Researcher: The target is an AraC family transcriptional regulator from Oceanospirillaceae: MKLFFSVLFLLTCTYANAEDAAIRQDVESVKQSVLELNKDLYQLEKDLLSPATTRAAFHLSLSHGEYFEPLSIELSVDGESQIQHIYTERQVKALRMGAVQPLGDVNLSPGKHTVRAVVRGVDHLGQGRELIAEDIVEKTSKPLLTELVIQDFEERQSARVQLKYW

The starting binder is a nanobody: QVQLQESGGGLVQAGGSLRLSCAKSGRTFSTVAMGWFRQAPGKEREFVAAILRLSGVTNYADSVKGRFTILRDKGMNTAYLQMNSLEPEDTAVYYCAAYLLDTETGELRQFWGQGTQVTVSS

This is the structural model for those sequences.
């Protein structure tokens, strides 16, 4: 009788520790699934509004945002402004938590286009900065899916933006 | 026109405290950052502290961390610098700076105050 109680107590302690770890893992798994679902739903909605043969979708993310806080962005294609956005407090907080911001879709004819993005903001010292990404992109009959990634360079205490393709 | 006016400077004993204020006046764009810089005699102007409007993030020079606190009002028309545990090395003219965003053009413009003297006696 006493031996069974001791074994049961040990099993409940180990079970509680394993259950606690499983609960933490489940919460993290649910968070990641929600983030991915939200991205997938946005992509589906954009597919319905822009034909794949001309669609170019642009997104923006901020890695840590220690050295740069975005305030505005202007994206131009072949010298013409296509997307202009001014950030709110809520949007910047979401970016700092790892959200990927949809900037919008642009219809591009097949062939080469020059994409230029200017992200205006402030650095960690409160000084104004401009981050510029420029690239020549090839629009095919497939959707062009892109992301402007703002990344911190800790060794230089600065940030840079790059246009990346999905 | 945007003007910045500092106040709260003066003479204080080492170990003492002061609170600087910077008031933004005039018609203005959106204030997106405010900060404090200082210049001691014979030295270059150096960064002291900044606060960013959108994130609320604050940054400090290493020489003042833990002793100075930057604060702002809700509209970011006034910034404050609470200076505690003052040292003679903190003696300088303190300047307020503000960055404004023109919401129509996206242009950032920096404005400076006239400065306020802080003197820390040993």
């Amino acid at each position: 009788m006493k031996l069974f109680f001791s074994v049961l107590f040990l099993l409940t302690c180990t079970y509680a520790n394993a259950e606690d770890a499983a609960i933490r893992q489940d919460v993290e798994s649910v968070k990641q699934s929600v983030l991915e679902l939200n991205k997938d739903l946005y992509q589906l909605e954009k597919d319905l509004l822009s034909p794949a043969t001309t669609r170019a979708a642009f997104h923006l993310s901020l890695s840590h945002g220690e050295y740069f806080e975005p305030l505005s962005i202007e994206l131009s294609v072949d010298g013409e402004s296509q997307i202009q956005h001014i950030y709110t407090e809520r949007q910047v907080k979401a970016l700092r938590m790892g959200a990927v911001q949809p900037l919008g879709d642009v219809n591009l004819s097949p062939g080469k286009h020059t994409v230029r993005a200017v992200v205006r903001g402030v650095d960690h010292l409160g000084q104004g900065r401009e981050l510029i990404a420029e690239d020549i992109v090839e629009k095919t009959s497939k959707p062009l899916l892109t992301e402007l990634v703002i990344q911190d360079f800790e060794e230089r205490q600065s940030a840079r933006v790059q246009l990346k393709y999905w | 026109q945007v003007q910045l006016q500092e106040s709260g400077g003066g003479l204080v004993q080492a170990g003492g405290s002061l609170r600087l204020s910077c008031a933004k006046s005039g018609r203005t764009f959106s204030t997106v950052a405010m900060g404090w810089f200082r210049q001691a005699p014979g030295k270059e102007r150096e960064f002291v502290a900044a606060i960013l409007r959108l994130s609320g993030v604050t940054n400090y020079a290493d020489s003042v961390k833990g002793r100075f606190t930057i604060l702002r009002d809700k509209g970011m028309n006034t910034a404050y610098l609470q200076m505690n545990s003052l040292e003679p090395e903190d003696t300088a003219v303190y300047y307020c700076a503000a960055y404004l965003l023109d919401t129509e053009t996206g242009e950032l413009r920096q404005f400076w105050g006239q400065g306020t003297q802080v003197t820390v006696s040993s």

How does it sit, numbering each chain sequentially?

Modeller: All structures and outcomes here are computed, and none has been checked by experiment. In CDR2, L54 lies against target E69, L71, Y87, T88, E89 and V92, while S55 hydrogen-bonds to target E69 and N59 to the backbone of target H124. Binder F47 and A50 meet target L125, A33 and L52 meet target V122, and V32 and L108 share target L71. In CDR3, Y99 follows target G126 through G128.

Researcher: What happens when that CDR2 leucine takes the swap L54R?

Modeller: Predicted affinity is far lower, and no reliable pose emerges. Despite the nearby glutamates, arginine probably suits the nonpolar surface of target L71 and V92 poorly.

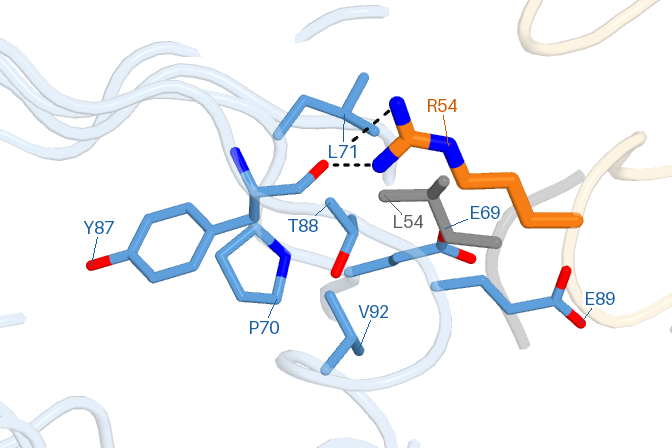
L54R near target E69, L71, E89 and V92, with the old side chain gray, the new one orange and target residues blue. In every panel, a dashed line is a polar contact in that particular model; some don't hold up in repeat predictions, and the text doesn't count them.

Researcher: And A33S+V57I? In CDR1, A33 touches target V122 and G126; in CDR2, V57 grazes target R96.

Modeller: Predicted affinity is much higher, and this becomes the parent sequence for further swaps. S33 hydrogen-bonds to the backbone of target G126, while I57 still only brushes target R96. Binder S55 loses contact with target R96, and Y99 with target G126. A small hydroxyl finding a backbone partner plausibly helps, though neither swap is tested alone.

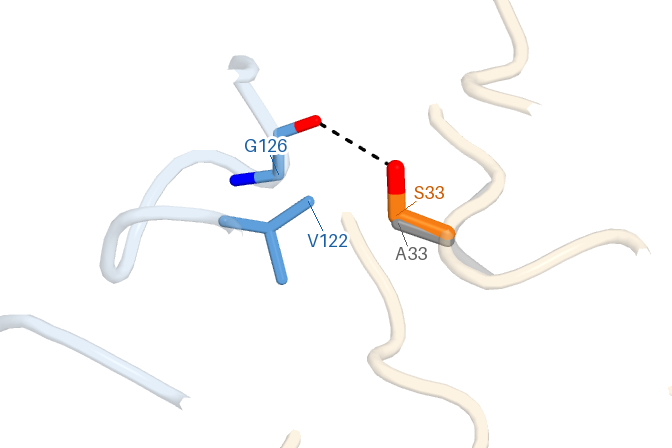
A33S beside target V122 and G126.

Researcher: What about L52G+S55N in CDR2? L52 rests on target E69 and V122, and S55 bonds to that glutamate.

Modeller: The pair gives far lower predicted affinity and no dependable placement. Glycine removes a nonpolar side chain and asparagine changes the hydrogen bond's reach; either could be responsible.

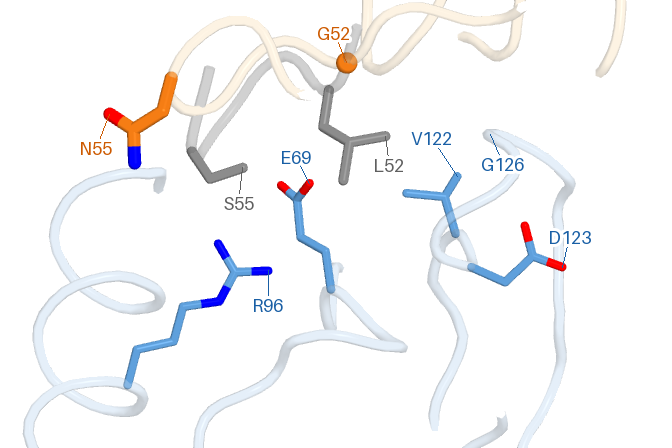
L52G+S55N near target E69, R96 and V122.

Researcher: And L52N+Y99F? Besides that same leucine, it replaces Y99, which touches target Q127 and G128 and hydrogen-bonds to the latter's backbone.

Modeller: Predicted affinity is much lower, with the pose uncertain. A polar amide may fit target V122 badly, but the missing tyrosine hydroxyl could also matter.

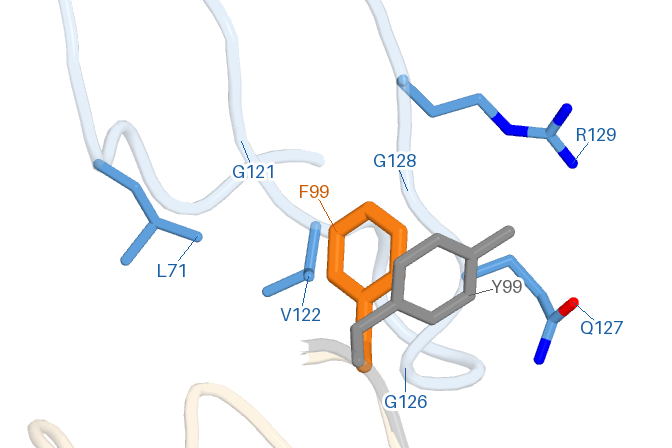
Y99F overlaid on the parent pose, near target Q127 and G128.

Researcher: R53 in CDR2 only skims target E69. What does R53W do?

Modeller: Predicted affinity is higher, so W53 joins the parent sequence. It has no stable target contact itself. Framework F37 now meets target Q127, and framework K74 forms a salt bridge with target E89. Meanwhile, L54 leaves target T88 and V92, and S55 loses its backbone hydrogen bond to target E69. The benefit may be indirect, through a small shift in seating.

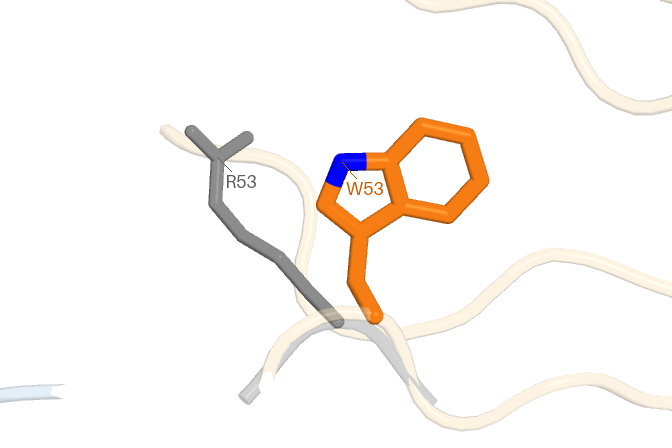
R53W, with no target residue near enough to draw.

Researcher: How about A50M+N59T, where CDR2 touches target L125 and bonds to the backbone of target H124?

Modeller: This step has far lower predicted affinity and no settled pose. Methionine may crowd target L125, or threonine may fall short of the backbone.

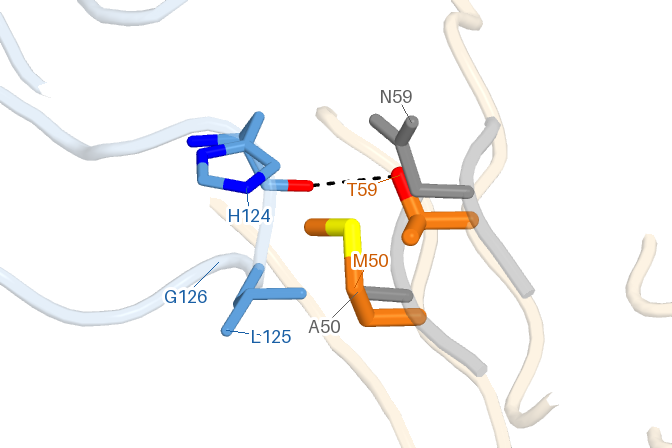
A50M+N59T beside target H124, L125 and G126.

Researcher: And S33P+L108P? S33 bonds to target G126, while L108 in CDR3 now lies on target R120 and G121.

Modeller: Predicted affinity is far lower. The nanobody sits differently, with P33 on target A99 and V100, and P108 on target R90 and A94. Proline restricts the backbone and donates no hydrogen bond, so either loop may lose its fit.

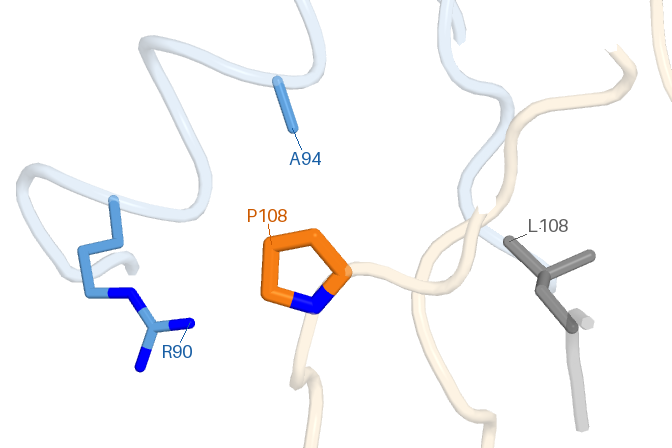
L108P near target R90 and A94, with the parent overlaid on the variant.

Researcher: What of S55G+D102S? S55 bonds to target E69, and D102 in CDR3 has no lasting contact.

Modeller: Much lower predicted affinity, without a convincing pose. Losing the hydroxyl that engages target E69 is a plausible cause, though D102S may contribute.

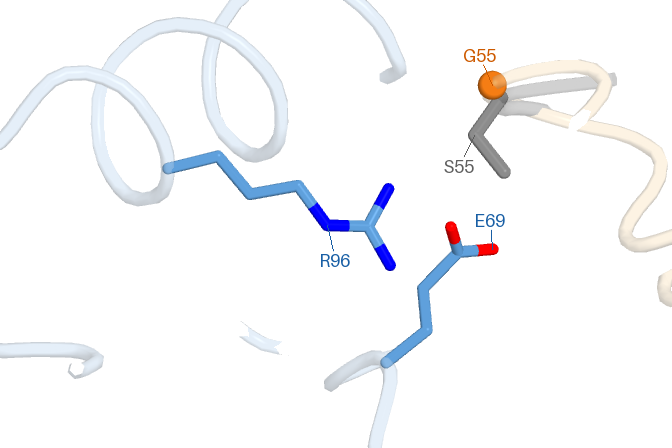
S55G near target E69 and R96.

Researcher: R109 in CDR3 also lacks a lasting contact. How does R109Y fare?

Modeller: Its predicted affinity is far lower, and its placement is unresolved. The contacts do not explain this.

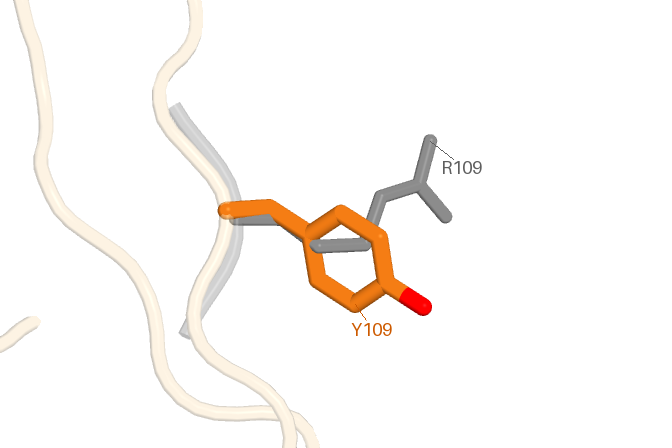
R109Y overlaid on the parent pose, with no target residue near enough to draw.

Researcher: And N59Y+T105G? N59 bonds to target H124, and T105 in CDR3 grazes target R120.

Modeller: Predicted affinity comes out much lower. In a different pose, Y59 bonds to the backbone of target L62 and touches target R96, M97 and G98, while G105 brushes target R55. Tyrosine may be too large for the original site, or glycine may loosen CDR3.

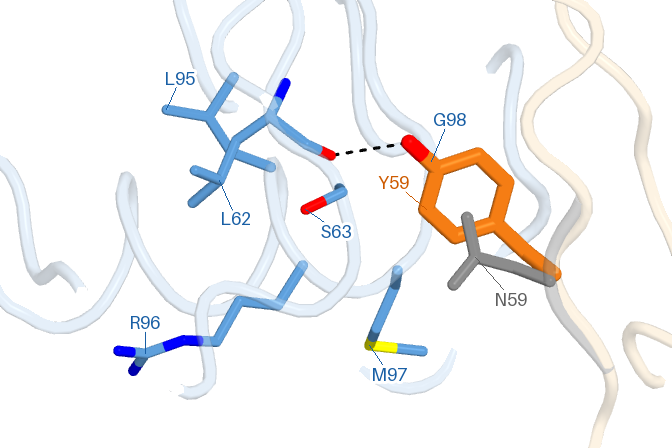
N59Y near target L62, R96 and M97, with the parent overlaid on the variant.

Researcher: What about A50Y+L108N? A50 meets target L125, and L108 meets target R120 and G121.

Modeller: Together they give far lower predicted affinity and no trustworthy pose. Tyrosine may overfill the alanine's space, while asparagine puts a polar group where leucine supplies packing.

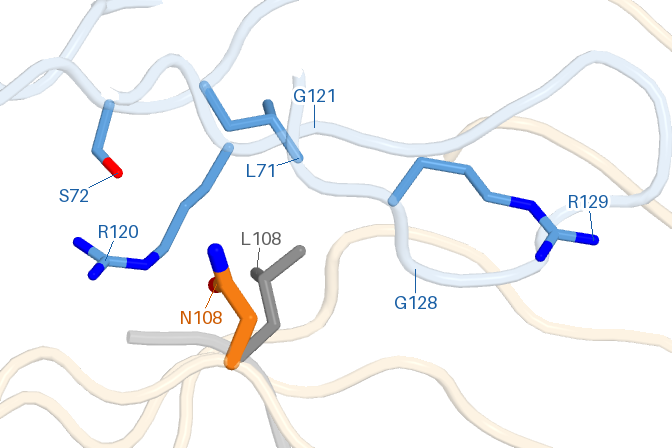
L108N overlaid on the parent pose, near target L71, R120 and G121.

Researcher: T103 in CDR3 lightly touches target I86. What does T103K change?

Modeller: Predicted affinity is essentially unchanged, and the parent sequence keeps T103. Lysine touches target I86 just as lightly, suggesting a peripheral position.

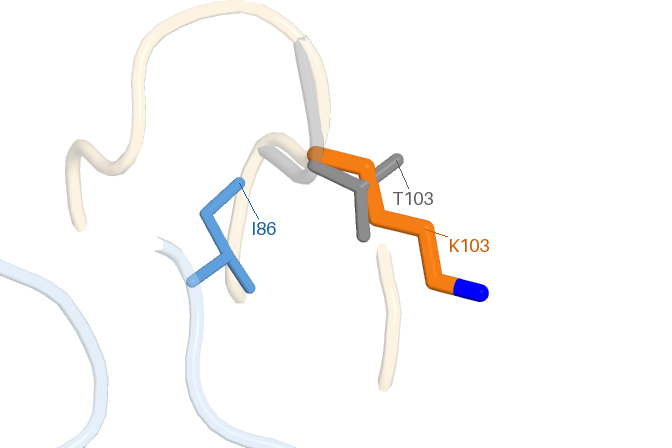
T103K beside target I86.

Researcher: And S33Y, replacing the serine bonded to target G126?

Modeller: That swap makes predicted affinity far lower, leaving no clear pose. Tyrosine keeps a hydroxyl, but its ring probably cannot fit so close to the target backbone.

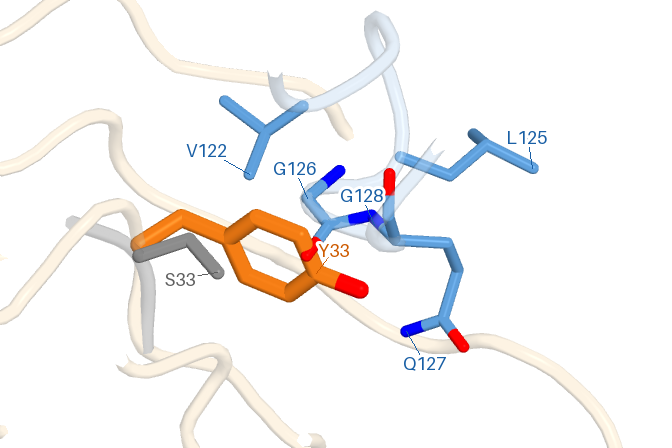
S33Y overlaid on the parent pose, near target V122 and G126.

Researcher: How about L54F+Y99L? L54 now touches target L71 and E89, and Y99 touches target Q127 and G128.

Modeller: Predicted affinity is higher, and both swaps enter the parent sequence. F54 keeps the leucine's contacts and also reaches target T88 and V92. L99 lies on target V122 and G128, and L108 regains target L71. Better nonpolar coverage probably helps, but the credit cannot be divided.

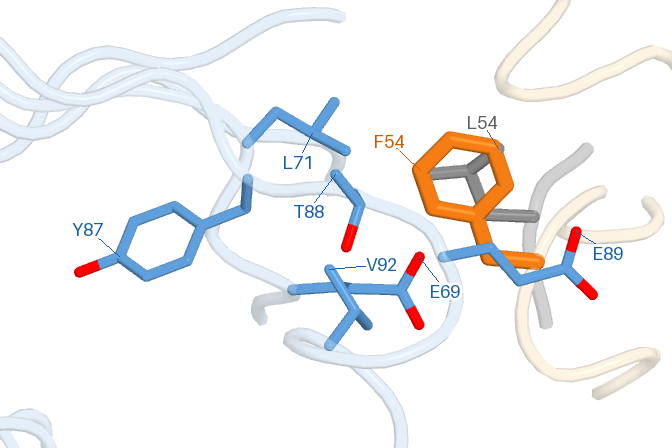
L54F among target L71, T88, E89 and V92.

Researcher: And L52R+F54V, changing that phenylalanine and the leucine on target E69 and V122?

Modeller: Far lower predicted affinity follows, with no reliable placement. Arginine may suit target V122 poorly, and valine may be too short to span the phenylalanine's patch.

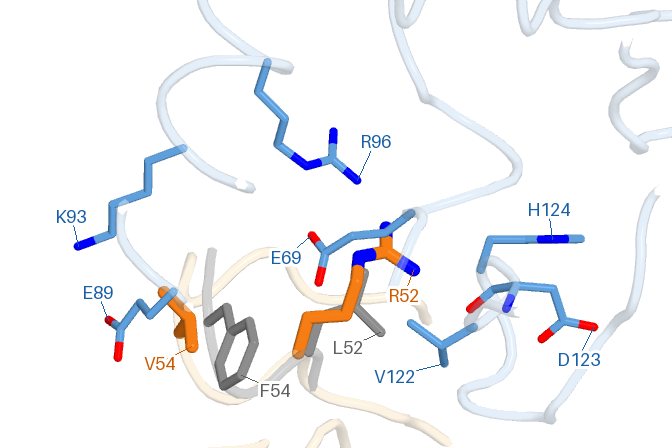
L52R+F54V overlaid on the parent pose, near target E69, E89 and V122.

Researcher: What about S55W+T105V? S55 bonds to target E69, and T105 now skims target I86.

Modeller: Predicted affinity is much lower, and the pose is undetermined. Like glycine earlier, tryptophan removes the serine hydroxyl, which may be the shared problem, although neither step isolates it.

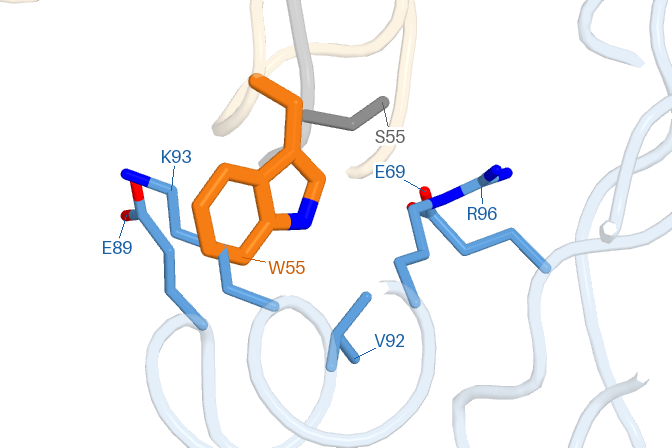
S55W overlaid on the parent pose, near target E69 and R96.

Researcher: And A50M+L108H? A50 rests on target L125, and L108 on target L71, R120 and G121.

Modeller: This pair has far lower predicted affinity and no dependable pose. Every enlargement of A50 fares badly, consistent with crowding, but each has a companion swap. Here histidine may also pack less well than leucine.

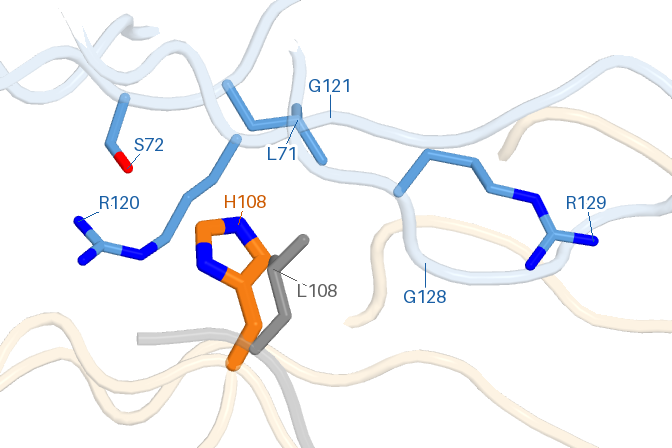
L108H overlaid on the parent pose, near target L71, R120 and G121.

Researcher: What does F54R do, where the ring covers target L71, T88, E89 and V92?

Modeller: Predicted affinity is far lower. R54 forms a salt bridge with target E69 and touches target E89, while V32 gains target V122 and L101 gains target L71. However, A50 leaves target L125, and both L52 and S55 lose target E69. The salt bridge apparently cannot repay the lost packing and hydrogen bond.

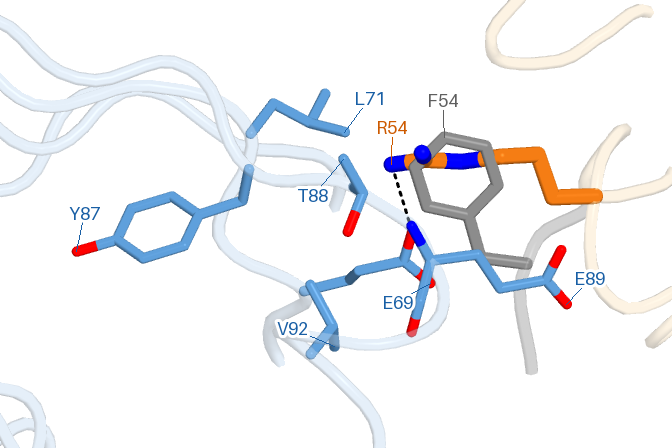
F54R near target E69, L71 and E89.

Researcher: Which design comes out best?

Modeller: The one carrying A33S+R53W+L54F+V57I+Y99L, with far higher predicted affinity than the start: QVQLQESGGGLVQAGGSLRLSCAKSGRTFSTVSMGWFRQAPGKEREFVAAILWFSGITNYADSVKGRFTILRDKGMNTAYLQMNSLEPEDTAVYYCAALLLDTETGELRQFWGQGTQVTVSS

Its confidently modelled interface also has I57 against target R96 and a backbone hydrogen bond from G106 to target S72.

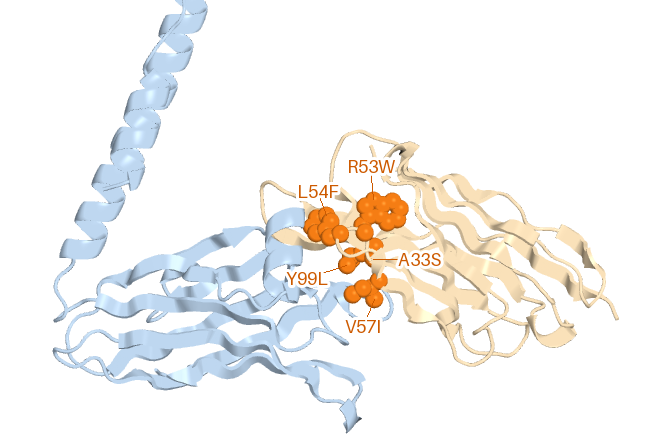
The final complex, with the target pale blue, the binder pale orange and side chains differing from the start as orange spheres.

Researcher: What does this target want from a binder?

Modeller: The predictions favor nonpolar cover over target L71, V92 and V122, supplied by phenylalanine at binder position 54 and leucines at 52, 99 and 108, with a small A50 beside target L125. They also favor compact hydrogen-bonding side chains: S33 for target G126, S55 for target E69 and N59 for target H124. Binder W53 and R109 are preferred despite lacking stable contacts.

They argue against arginine at binder position 54 and tyrosine at 33. Less certainly, since those swaps come in pairs, they discourage enlarging A50 or replacing L52, S55, N59 or L108 on the binder.